The target is a beta-lactamase from Solirubrobacterales.

Target sequence: MHRFRKLLSTLALTLAVPTAAAHAAPVQRPDLERHFTAAGTTGTMVVQRSGHRPRTWVVGERSAQRFLPSSTFKIPNALLAIDRGVASGADQPYPGPNPNVLVDGAPFLPVVCEGDLTLATALANSCIPIFQRIARQVGLRTYTRELARMDYGNHDMAGAQVDRFWLDGPLAISAREQVEFLRRLERGALPVSRRAVHEVQDMLVLERDKCGVLRGKTGYVFTTAPRVGWWVGWVERGEDTYTFALNLDITRPEHPAARMTIGRAILGELGALGASC

Starting minibinder sequence: MRLRELAAIFQERLAEKLKENPNANKQDLAYEVKDEVMEEHFGSIEPTGDPDAIDFYDLFFKAMGYE

Predicted complex (target, then binder):
């Protein structure tokens, strides 16, 4: 239970610093939990609008709870890969499927990592093996330093395995922290090159239309129970940007798709998406 | 059910989903189909108890690069 005393109460001038004004509480939207309930699951979504009327909305009770980032880590991983020169950019080639698990002499799951990929298509397909190779080239020492500089989640790398730490720990991140990180990426306020920022922002585009640009990345946490689905990103719409992070429990086959179905419904109700622009 | 048969069922259904959803994320569809196959053949997306479920689950994640 979160303990509140009174957020803006100030005694006697006190606190000499404008601390009382520093943190307006996010707006809770318990009415929007119905989207999770209708899908037969539980979860959270944080949405931060930036622009001339900034606001943060929170749906659900676990916005501060940390989970493994899973494939949402491809975002900072691609940033570091490009910034450190491990990948040349979005067009860096990665020929051939990896891994090559065979059933009756044919690749079992060819469509995710099969064929010639680039960094961009490996990210879009969420090809784990290519990003594990990148991680071995980036190195654990670099991740330890740079994730702390980025303030990415708990940035905990104690005992981490260089090619697994985003899949089975100790690195973990909350929906709130995803939004904070992605806001810095959107603004170009991360300690990486402008080129790395630009390339990764472009690789995350899911949709462009006359109303705006939707960027996102999914994740599926499969190494813990319950399994957790992520959808994180941001929407540019007019003068506003809506940065978001959603997670939900995956206990049924329809729940992976619900990450985006629920996320789009909530973004629509908050004015980030919709037909009337 | 034998691993080969489960693999064939998975691959056929994934191919169908890819044709129906050509712009979808391929990994996301693969997870969806894996969970559908698990639910339909074993009654749970979790691989507990049944050796065939464990074998199919392990095949899937090995193919995703998790080892």
């Amino acid at each position: 239970m979160h303990r509140f005393r009174k957020l803006l109460s100030t005694l006697a001038l006190t606190l000499a610093v404008p601390t009382a004004a520093a943190h307006a509480a996010p707006v809770q939207r318990p009415d929007l939990e119905r989207h999770f309930t209708a899908a037969g699951t539980t979860g959270t979504m944080v949405v931060q609008r930036s622009g001339h009327r900034p606001r943060t909305w929170v749906v659900g009770e676990r916005s501060a709870q940390r989970f493994l980032p899973s494939s949402t880590f491809k975002i900072p991983n691609a940033l570091l890969a490009i910034d450190r020169g491990v990948a040349s950019g979005a067009d860096q080639p990665y020929p051939g499927p990896n891994p090559n698990v065979l059933v009756d002499g044919a690749p079992f799951l060819p469509v995710v990592c099969e064929g010639d990929l680039t960094l961009a298509t490996a990210l879009a397909n969420s090809c784990i093996p290519i990003f594990q190779r990148i991680a071995r080239q980036v190195g654990l020492r670099t991740y330890t330093r740079e994730l702390a500089r980025m303030d990415y989640g708990n940035h905990d790398m104690a005992g981490a395995q260089v090619d697994r730490f985003w899949l089975d720990g100790p690195l973990a991140i909350s929906a709130r922290e995803q939004v904070e990180f992605l806001r810095r990426l959107e603004r170009g306020a991360l300690p990486v090159s402008r080129r790395a920022v630009h390339e990764v922002q472009d690789m995350l585009v899911l949709e462009r239309d006359k109303c705006g640009v939707l960027r996102g990345k999914t994740g599926y946490v499969f190494t813990t129970a319950p399994r957790v689905g992520w959808w994180v990103g941001w929407v540019e719409r007019g003068e506003d940007t809506y940065t978001f992070a959603l997670n939900l429990d995956i206990t049924r086959p329809e729940h992976p798709a619900a990450r985006m179905t629920i996320g789009r419904a909530i973004l629509g109700e908050l004015g980030a998406l919709g037909a009337s622009c | 059910m034998r691993l080969r048969e489960l693999a064939a069922i998975f691959q056929e259904r994934l191919a169908e989903k890819l044709k129906e959803n050509p712009n979808a994320n391929k990994q996301d569809l693969a997870y969806e189909v894996k969970d559908e196959v698990m639910e339909e053949h074993f009654g749970s997306i979790e691989p507990t108890g049944d050796p065939d479920a464990i074998d199919f689950y392990d095949l899937f994640f090995k193919a995703m690069g998790y080892e």

Every structure and binding outcome here comes from computational prediction, and none has been measured.

## Design 1

Mutating the starting binder with Tyr31→Phe, Asp35→Leu and Tyr66→Leu is predicted to improve binding. In helix 2, Phe31 keeps the contact with target Tyr220 and adds Phe222. Leu35 gives up the aspartate's hydrogen bond to target Tyr220 and salt bridge to Arg227, and instead lies against Tyr220, Pro253 and Pro256. Near the binder's C-terminus, Leu66 still touches target Leu167 and Phe222 but not Thr223.

This patch of rings plausibly suits nonpolar partners, though no single mutation can take the credit. The design becomes the reference, the best so far and the base for further mutations.

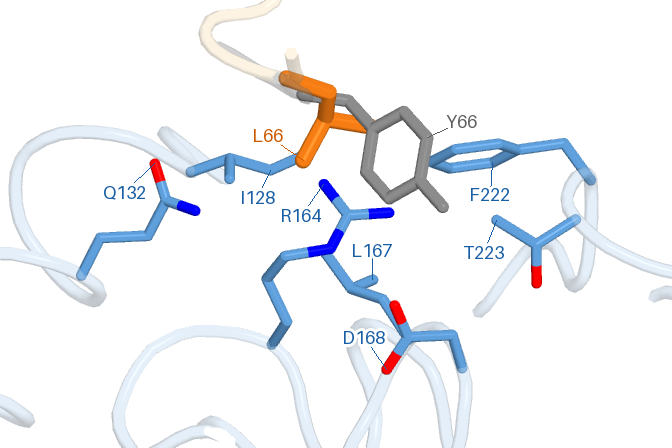
Tyr66→Leu near target Leu167, Phe222 and Thr223, with the old side chain gray, the new one orange and target residues blue. Throughout, dashed lines are the polar contacts of just the one model drawn; the text follows the consensus of the predictions, so the two can differ.

## Design 2

With Gln27→Glu and Glu46→Thr, the binder is far less likely to bind, by the model. In the reference, Gln27 of helix 2 rests against target Val112 and hydrogen-bonds to both the side chain and backbone of Ser126. Glu46, in a binder loop, forms a salt bridge with target Arg227. The mutant cannot be placed reliably, so its contacts are unknown and either change could be responsible. Neither is kept.

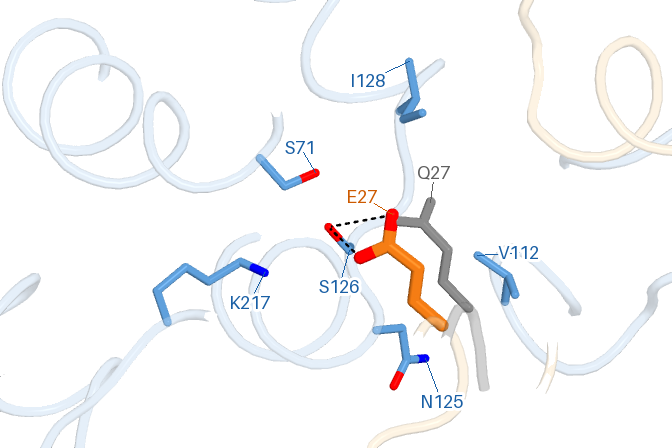
Gln27→Glu near target Ser71, Val112, Asn125 and Ser126.

## Design 3

Gln27→Glu, Ile45→Val and Tyr57→Glu together come out behind in the prediction. Besides altering Gln27, they shorten a loop residue that touches target Thr251 and Pro253, and replace a helix 3 tyrosine that hydrogen-bonds to target Arg227 and the Phe222 backbone. Again there is no dependable structure to inspect. Glu27 is shared with design 2, which makes it a suspect, and the reference stands.

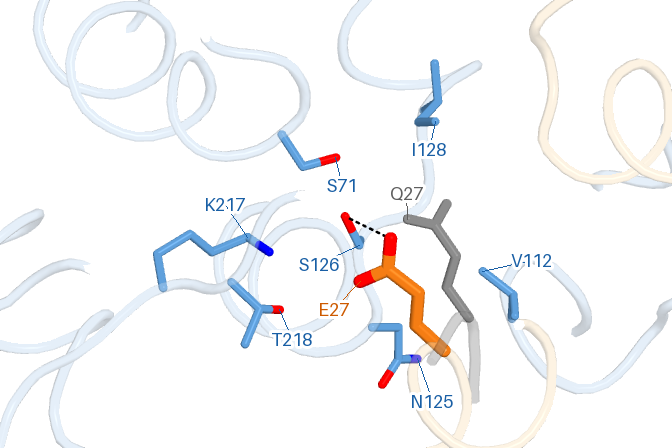
Gln27→Glu beside target Ser71, Asn125, Ser126 and Thr218.

## Design 4

The binder carrying Val33→Ala and Tyr57→Glu is expected to be a stronger one. Glu57 trades the tyrosine's hydrogen bonds for a salt bridge with target Arg227, a natural partner for a carboxylate. It may also offset the positive charge of binder Lys34, which now lies near that arginine. Elsewhere, binder Lys26 and Gln27 gain contacts with target Asn125.

Position 33, in helix 2, has no lasting contact as either residue. The salt bridge is the more visible explanation, but an indirect effect of Ala33 remains possible. Both mutations enter the reference.

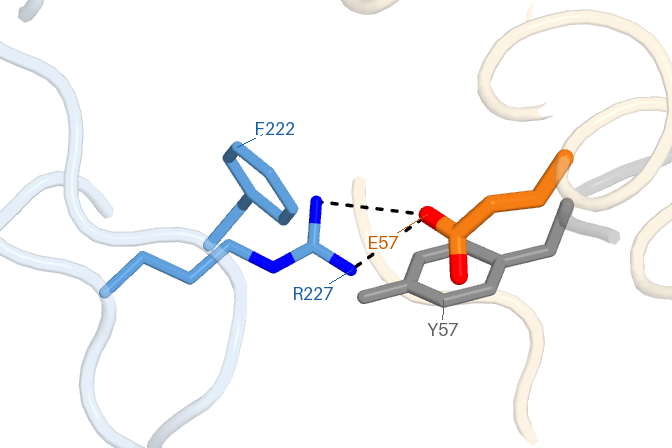
Tyr57→Glu with target Phe222 and Arg227.

## Design 5

Leu14→Arg alone is predicted to impair binding severely. This helix 1 residue touches target Val111 before and after, but binder Leu18 loses its own contact with Val111, and Asn25 and Gln27 lose their packing against target Asn125 and Val112, respectively. A long, charged side chain probably fits poorly beside valine and unsettles its neighbors. Leu14 stays.

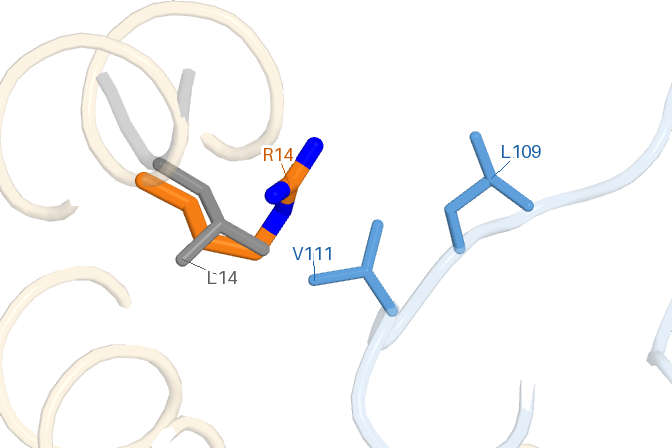
Leu14→Arg next to target Leu109 and Val111.

## Design 6

Ile45→Trp comes out far behind in the prediction. The tryptophan touches the same target loop as the isoleucine, from Ile250 to Pro253. Binder Glu36 gains a contact with Pro253, while at the start of helix 2 the contacts of Asn25 and Lys26 with target Asn125, and of Lys26 with Val112, disappear. One reading is that the bulky ring changes how the binder sits, at a cost to distant contacts. The reference keeps Ile45.

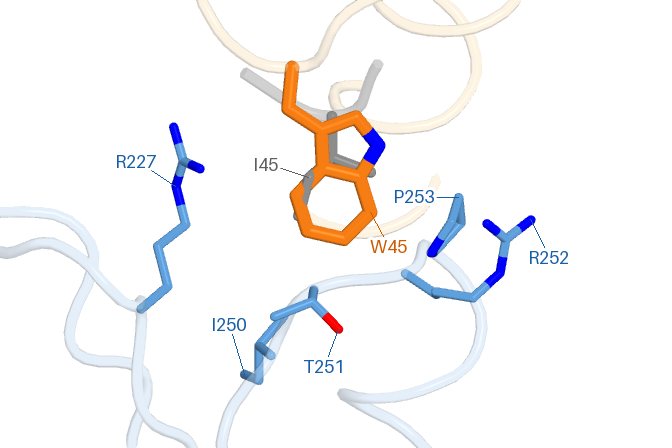
Ile45→Trp alongside target Arg227 and the loop from Ile250 to Pro253.

## Design 7

The mutation Pro47→Leu gives what is expected to be a much weaker binder. The proline only grazes target Arg227, and the mutant has no trustworthy placement, so contacts do not explain the loss. Proline restricts backbone shape and may hold the loop that presents binder Ile45 and Glu46. It is retained.

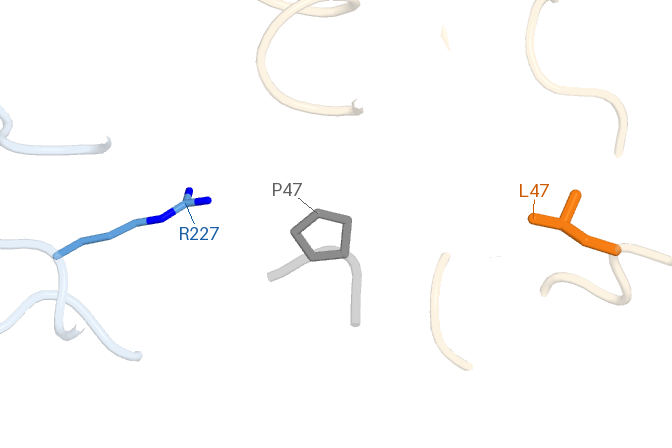
Pro47→Leu near target Arg227, with the variant overlaid on the earlier design's pose.

## Design 8

Ala53→Ser makes the binder more likely to bind, by the model. Neither residue at this helix 3 position holds a contact with the target, so the interface offers no explanation. The added hydroxyl might act within the binder, but that is conjecture. Ser53 joins the reference.

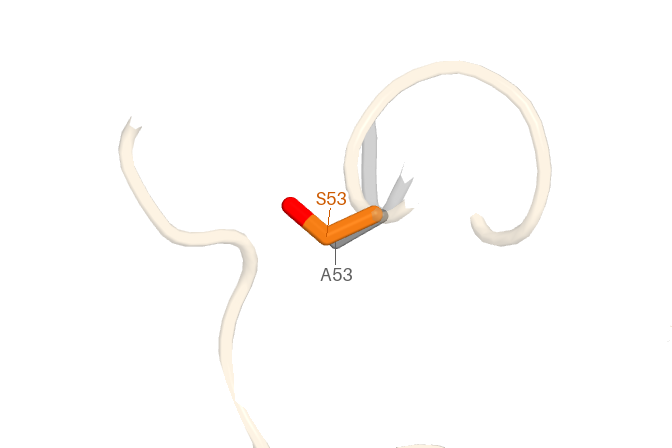
Ala53→Ser, with no target residue close enough to be drawn.

## Design 9

Combining Phe10→Leu, Asp28→Glu and Phe31→Ala is predicted to impair binding greatly. In the reference, Phe10 of helix 1 sits against target Phe108 and Leu109, and Phe31 against Tyr220 and Phe222. Asp28, in helix 2, hydrogen-bonds to target Thr218 and pairs with Arg259.

The model finds no convincing arrangement for the mutant. Removing aromatic rings could leave gaps, and lengthening the acid could misplace its charge, but these effects cannot be separated. All three mutations are dropped.

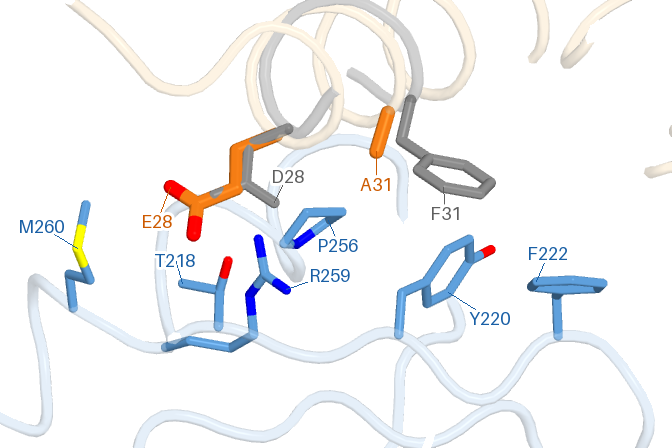
Asp28→Glu and Phe31→Ala near target Thr218, Tyr220, Phe222 and Arg259, with the variant overlaid on the earlier design's pose.

## Design 10

With Asn25→Ser and Gln27→Glu, the design falls far behind in the prediction. Asn25, in the loop before helix 2, had touched target Asn125 and hydrogen-bonded to the Ala124 backbone, right beside the bonds from Gln27 to Asn125 and Ser126. The mutant's position is too uncertain to show what survives. Suspicion of Glu27 grows, and the reference is unchanged.

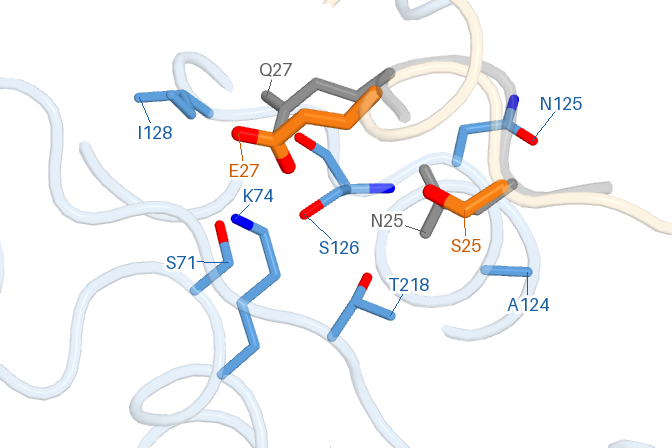
Gln27→Glu and Asn25→Ser near target Ser71, Ala124, Asn125 and Ser126, with the variant overlaid on the earlier design's pose.

## Design 11

Pairing Asn25→Ser with Glu39→Trp is predicted to improve binding. Ser25 keeps the hydrogen bond to the target Ala124 backbone, though it no longer touches Asn125. In helix 2, Trp39 gives up the glutamate's salt bridge and lies against target Arg252 and Pro253, side chains that can both stack well with an aromatic ring. Binder Gln27 gains a hydrogen bond to target Ser71, while Phe10, Ala63 and Met64 lose contact with target Leu109.

Either mutation may supply the gain, and both pass into the reference. Ser25 is evidently acceptable here, which points to Glu27 as the trouble in design 10.

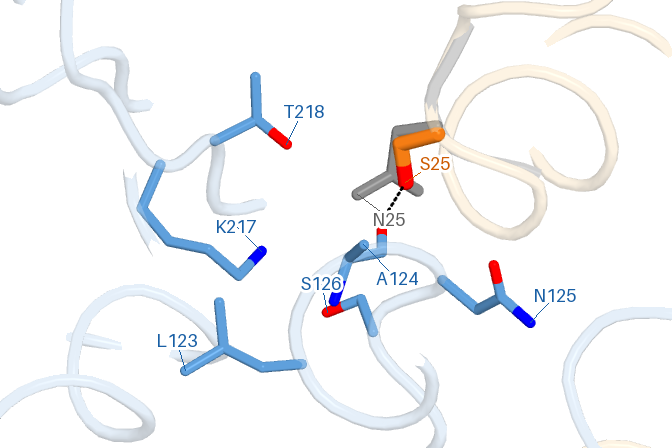
Asn25→Ser beside target Ala124, Asn125 and Ser126.

## Design 12

Applied to the new reference, Gln27→Glu and Glu46→Thr yield what is expected to be a weaker binder. This time the contacts can be read. Thr46 touches target Arg227, as Glu46 does in this reference. Glu27 retains hydrogen bonds to target Ser71 and Ser126 but loses the one to the Ser126 backbone.

Glutamine's amide can donate a hydrogen bond to a backbone carbonyl, whereas a charged glutamate can only accept. That difference, plus the cost of partly burying a charge, may explain the result. Neither mutation is adopted.

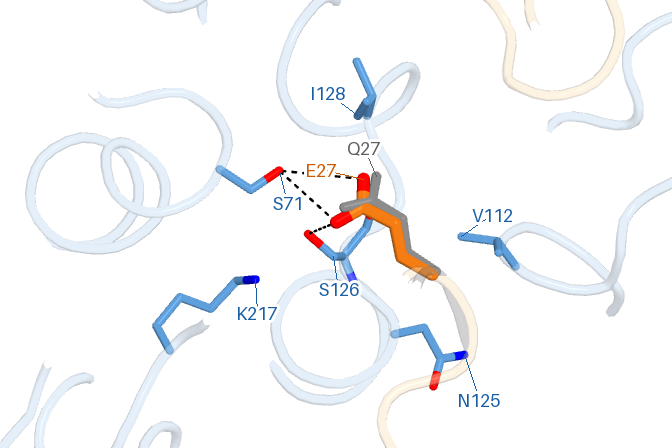
Gln27→Glu among target Ser71, Val112, Asn125 and Ser126.

## Design 13

Gln27→Glu with Phe61→Ala is much less likely to bind, by the model. The binder shifts, and neither new residue keeps a stable hold on the target. The Gln27 hydrogen bonds are gone, as is the contact between Phe61 of helix 3 and target Phe222. The salt bridge from binder Arg4 to target Asp104 and the bond from Ser25 to Ala124 also break. Weakening two anchors at once may be what lets the binder slip. The reference stays.

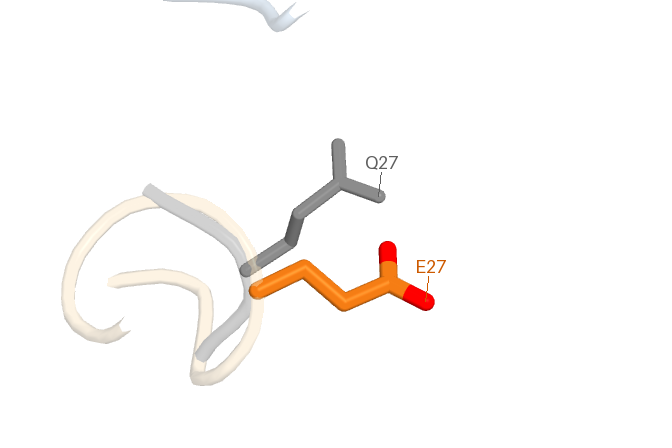
Gln27→Glu, with the old binder overlaid on the new pose and no target residue close enough to be drawn.

## Design 14

Gln27→Glu and Ile45→Val are together predicted to impair binding. Glu27 again lacks the bond to the target Ser126 backbone, and also loses contact with Val112. The shorter Val45 still touches target Thr251, Arg252 and Pro253 but no longer reaches Ile250. New contacts from binder Glu32 to target Pro256 and from Leu35 to Tyr220 apparently do not compensate, and the pair is set aside.

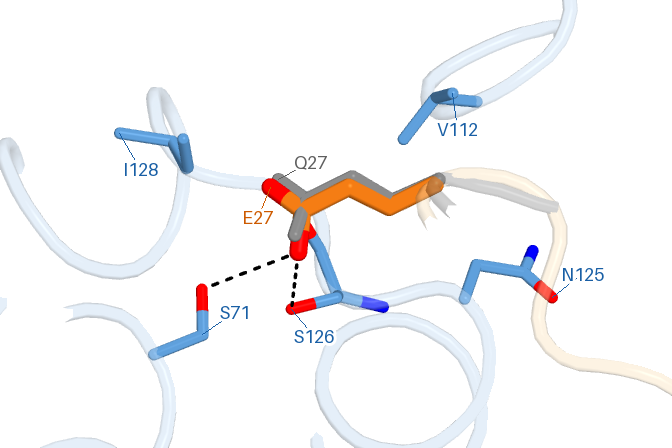
Gln27→Glu near target Ser71, Val112, Ser126 and Ile128.

## Design 15

The combination of Gln27→Glu, Ile45→Val and Glu46→Thr comes out behind in the prediction. Glu27 and Val45 lose the same contacts as in design 14, while Thr46 stays against target Arg227. Threonine does not rescue the other two mutations, and the reference holds.

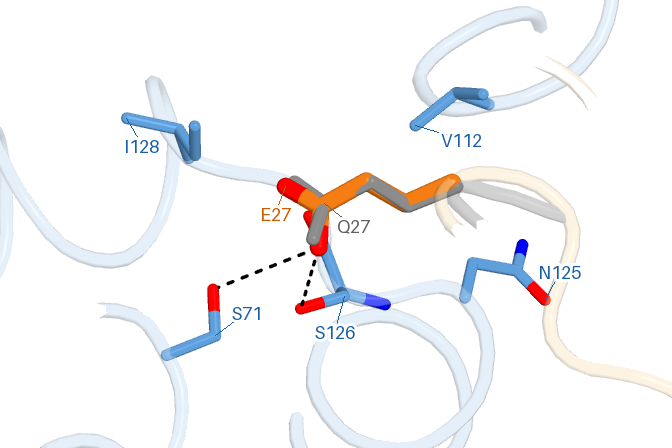
Gln27→Glu with target Ser71, Val112, Asn125, Ser126 and Ile128.

## Design 16

His41→Asn with Ile45→Val leaves predicted binding essentially unchanged. Position 41, in helix 2, makes no persistent contact either way. Val45 once more loses target Ile250, and binder Leu35 picks up Tyr220. Unless Asn41 masks a cost, valine is tolerated at position 45, which suggests that Glu27 drives the losses in designs 14 and 15. With no gain, the reference is kept.

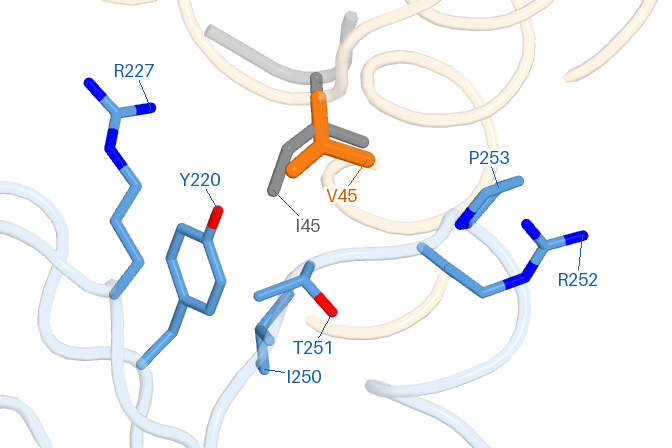
Ile45→Val near target Ile250, Thr251, Arg252 and Pro253.

## What the predictions favor

The best overall is design 11, which is expected to be a far stronger binder than the start and has a confidently modelled interface. It carries Asn25→Ser, Tyr31→Phe, Val33→Ala, Asp35→Leu, Glu39→Trp, Ala53→Ser, Tyr57→Glu and Tyr66→Leu.

Final sequence: MRLRELAAIFQERLAEKLKENPNASKQDLAFEAKLEVMWEHFGSIEPTGDPDSIDFEDLFFKAMGLE

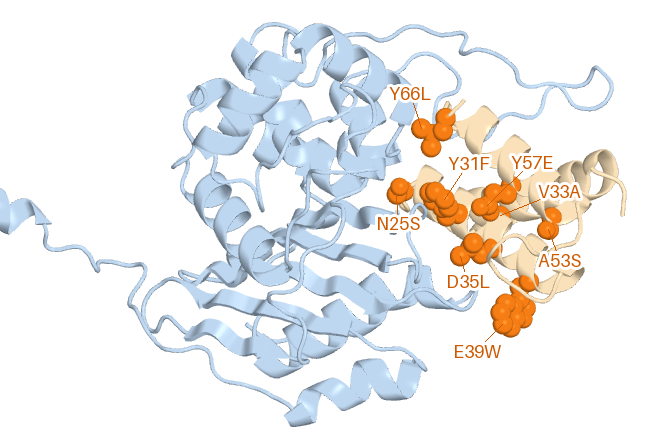
The final complex, with the target pale blue, the binder pale orange and side chains that differ from the start shown as orange spheres.

The predictions favor nonpolar packing around a polar center. At that center, binder Gln27 bonds to target Ser71 and Ser126, Ser25 to the Ala124 backbone, and Asp28 to Thr218 and Arg259. Position 27 appears to need its neutral amide: every design with glutamate there falls behind, although that mutation is never tested alone.

Around target Tyr220, Phe222, Pro253 and Pro256, the favored binder residues are hydrophobic: Phe31, Leu35, Trp39, Phe61 and Leu66. Target Arg227 is met by an acid at position 57, and the loop from Ile250 to Pro253 suits a modest branched side chain at position 45. Binder helices 1 and 3 cover target Val101, Val103, Phe108 and Val111 with mostly nonpolar residues. Many of these preferences rest on combined mutations. The clearest changes to avoid, each predicted to be very costly alone, are arginine at binder position 14, tryptophan at 45 and leucine in place of Pro47.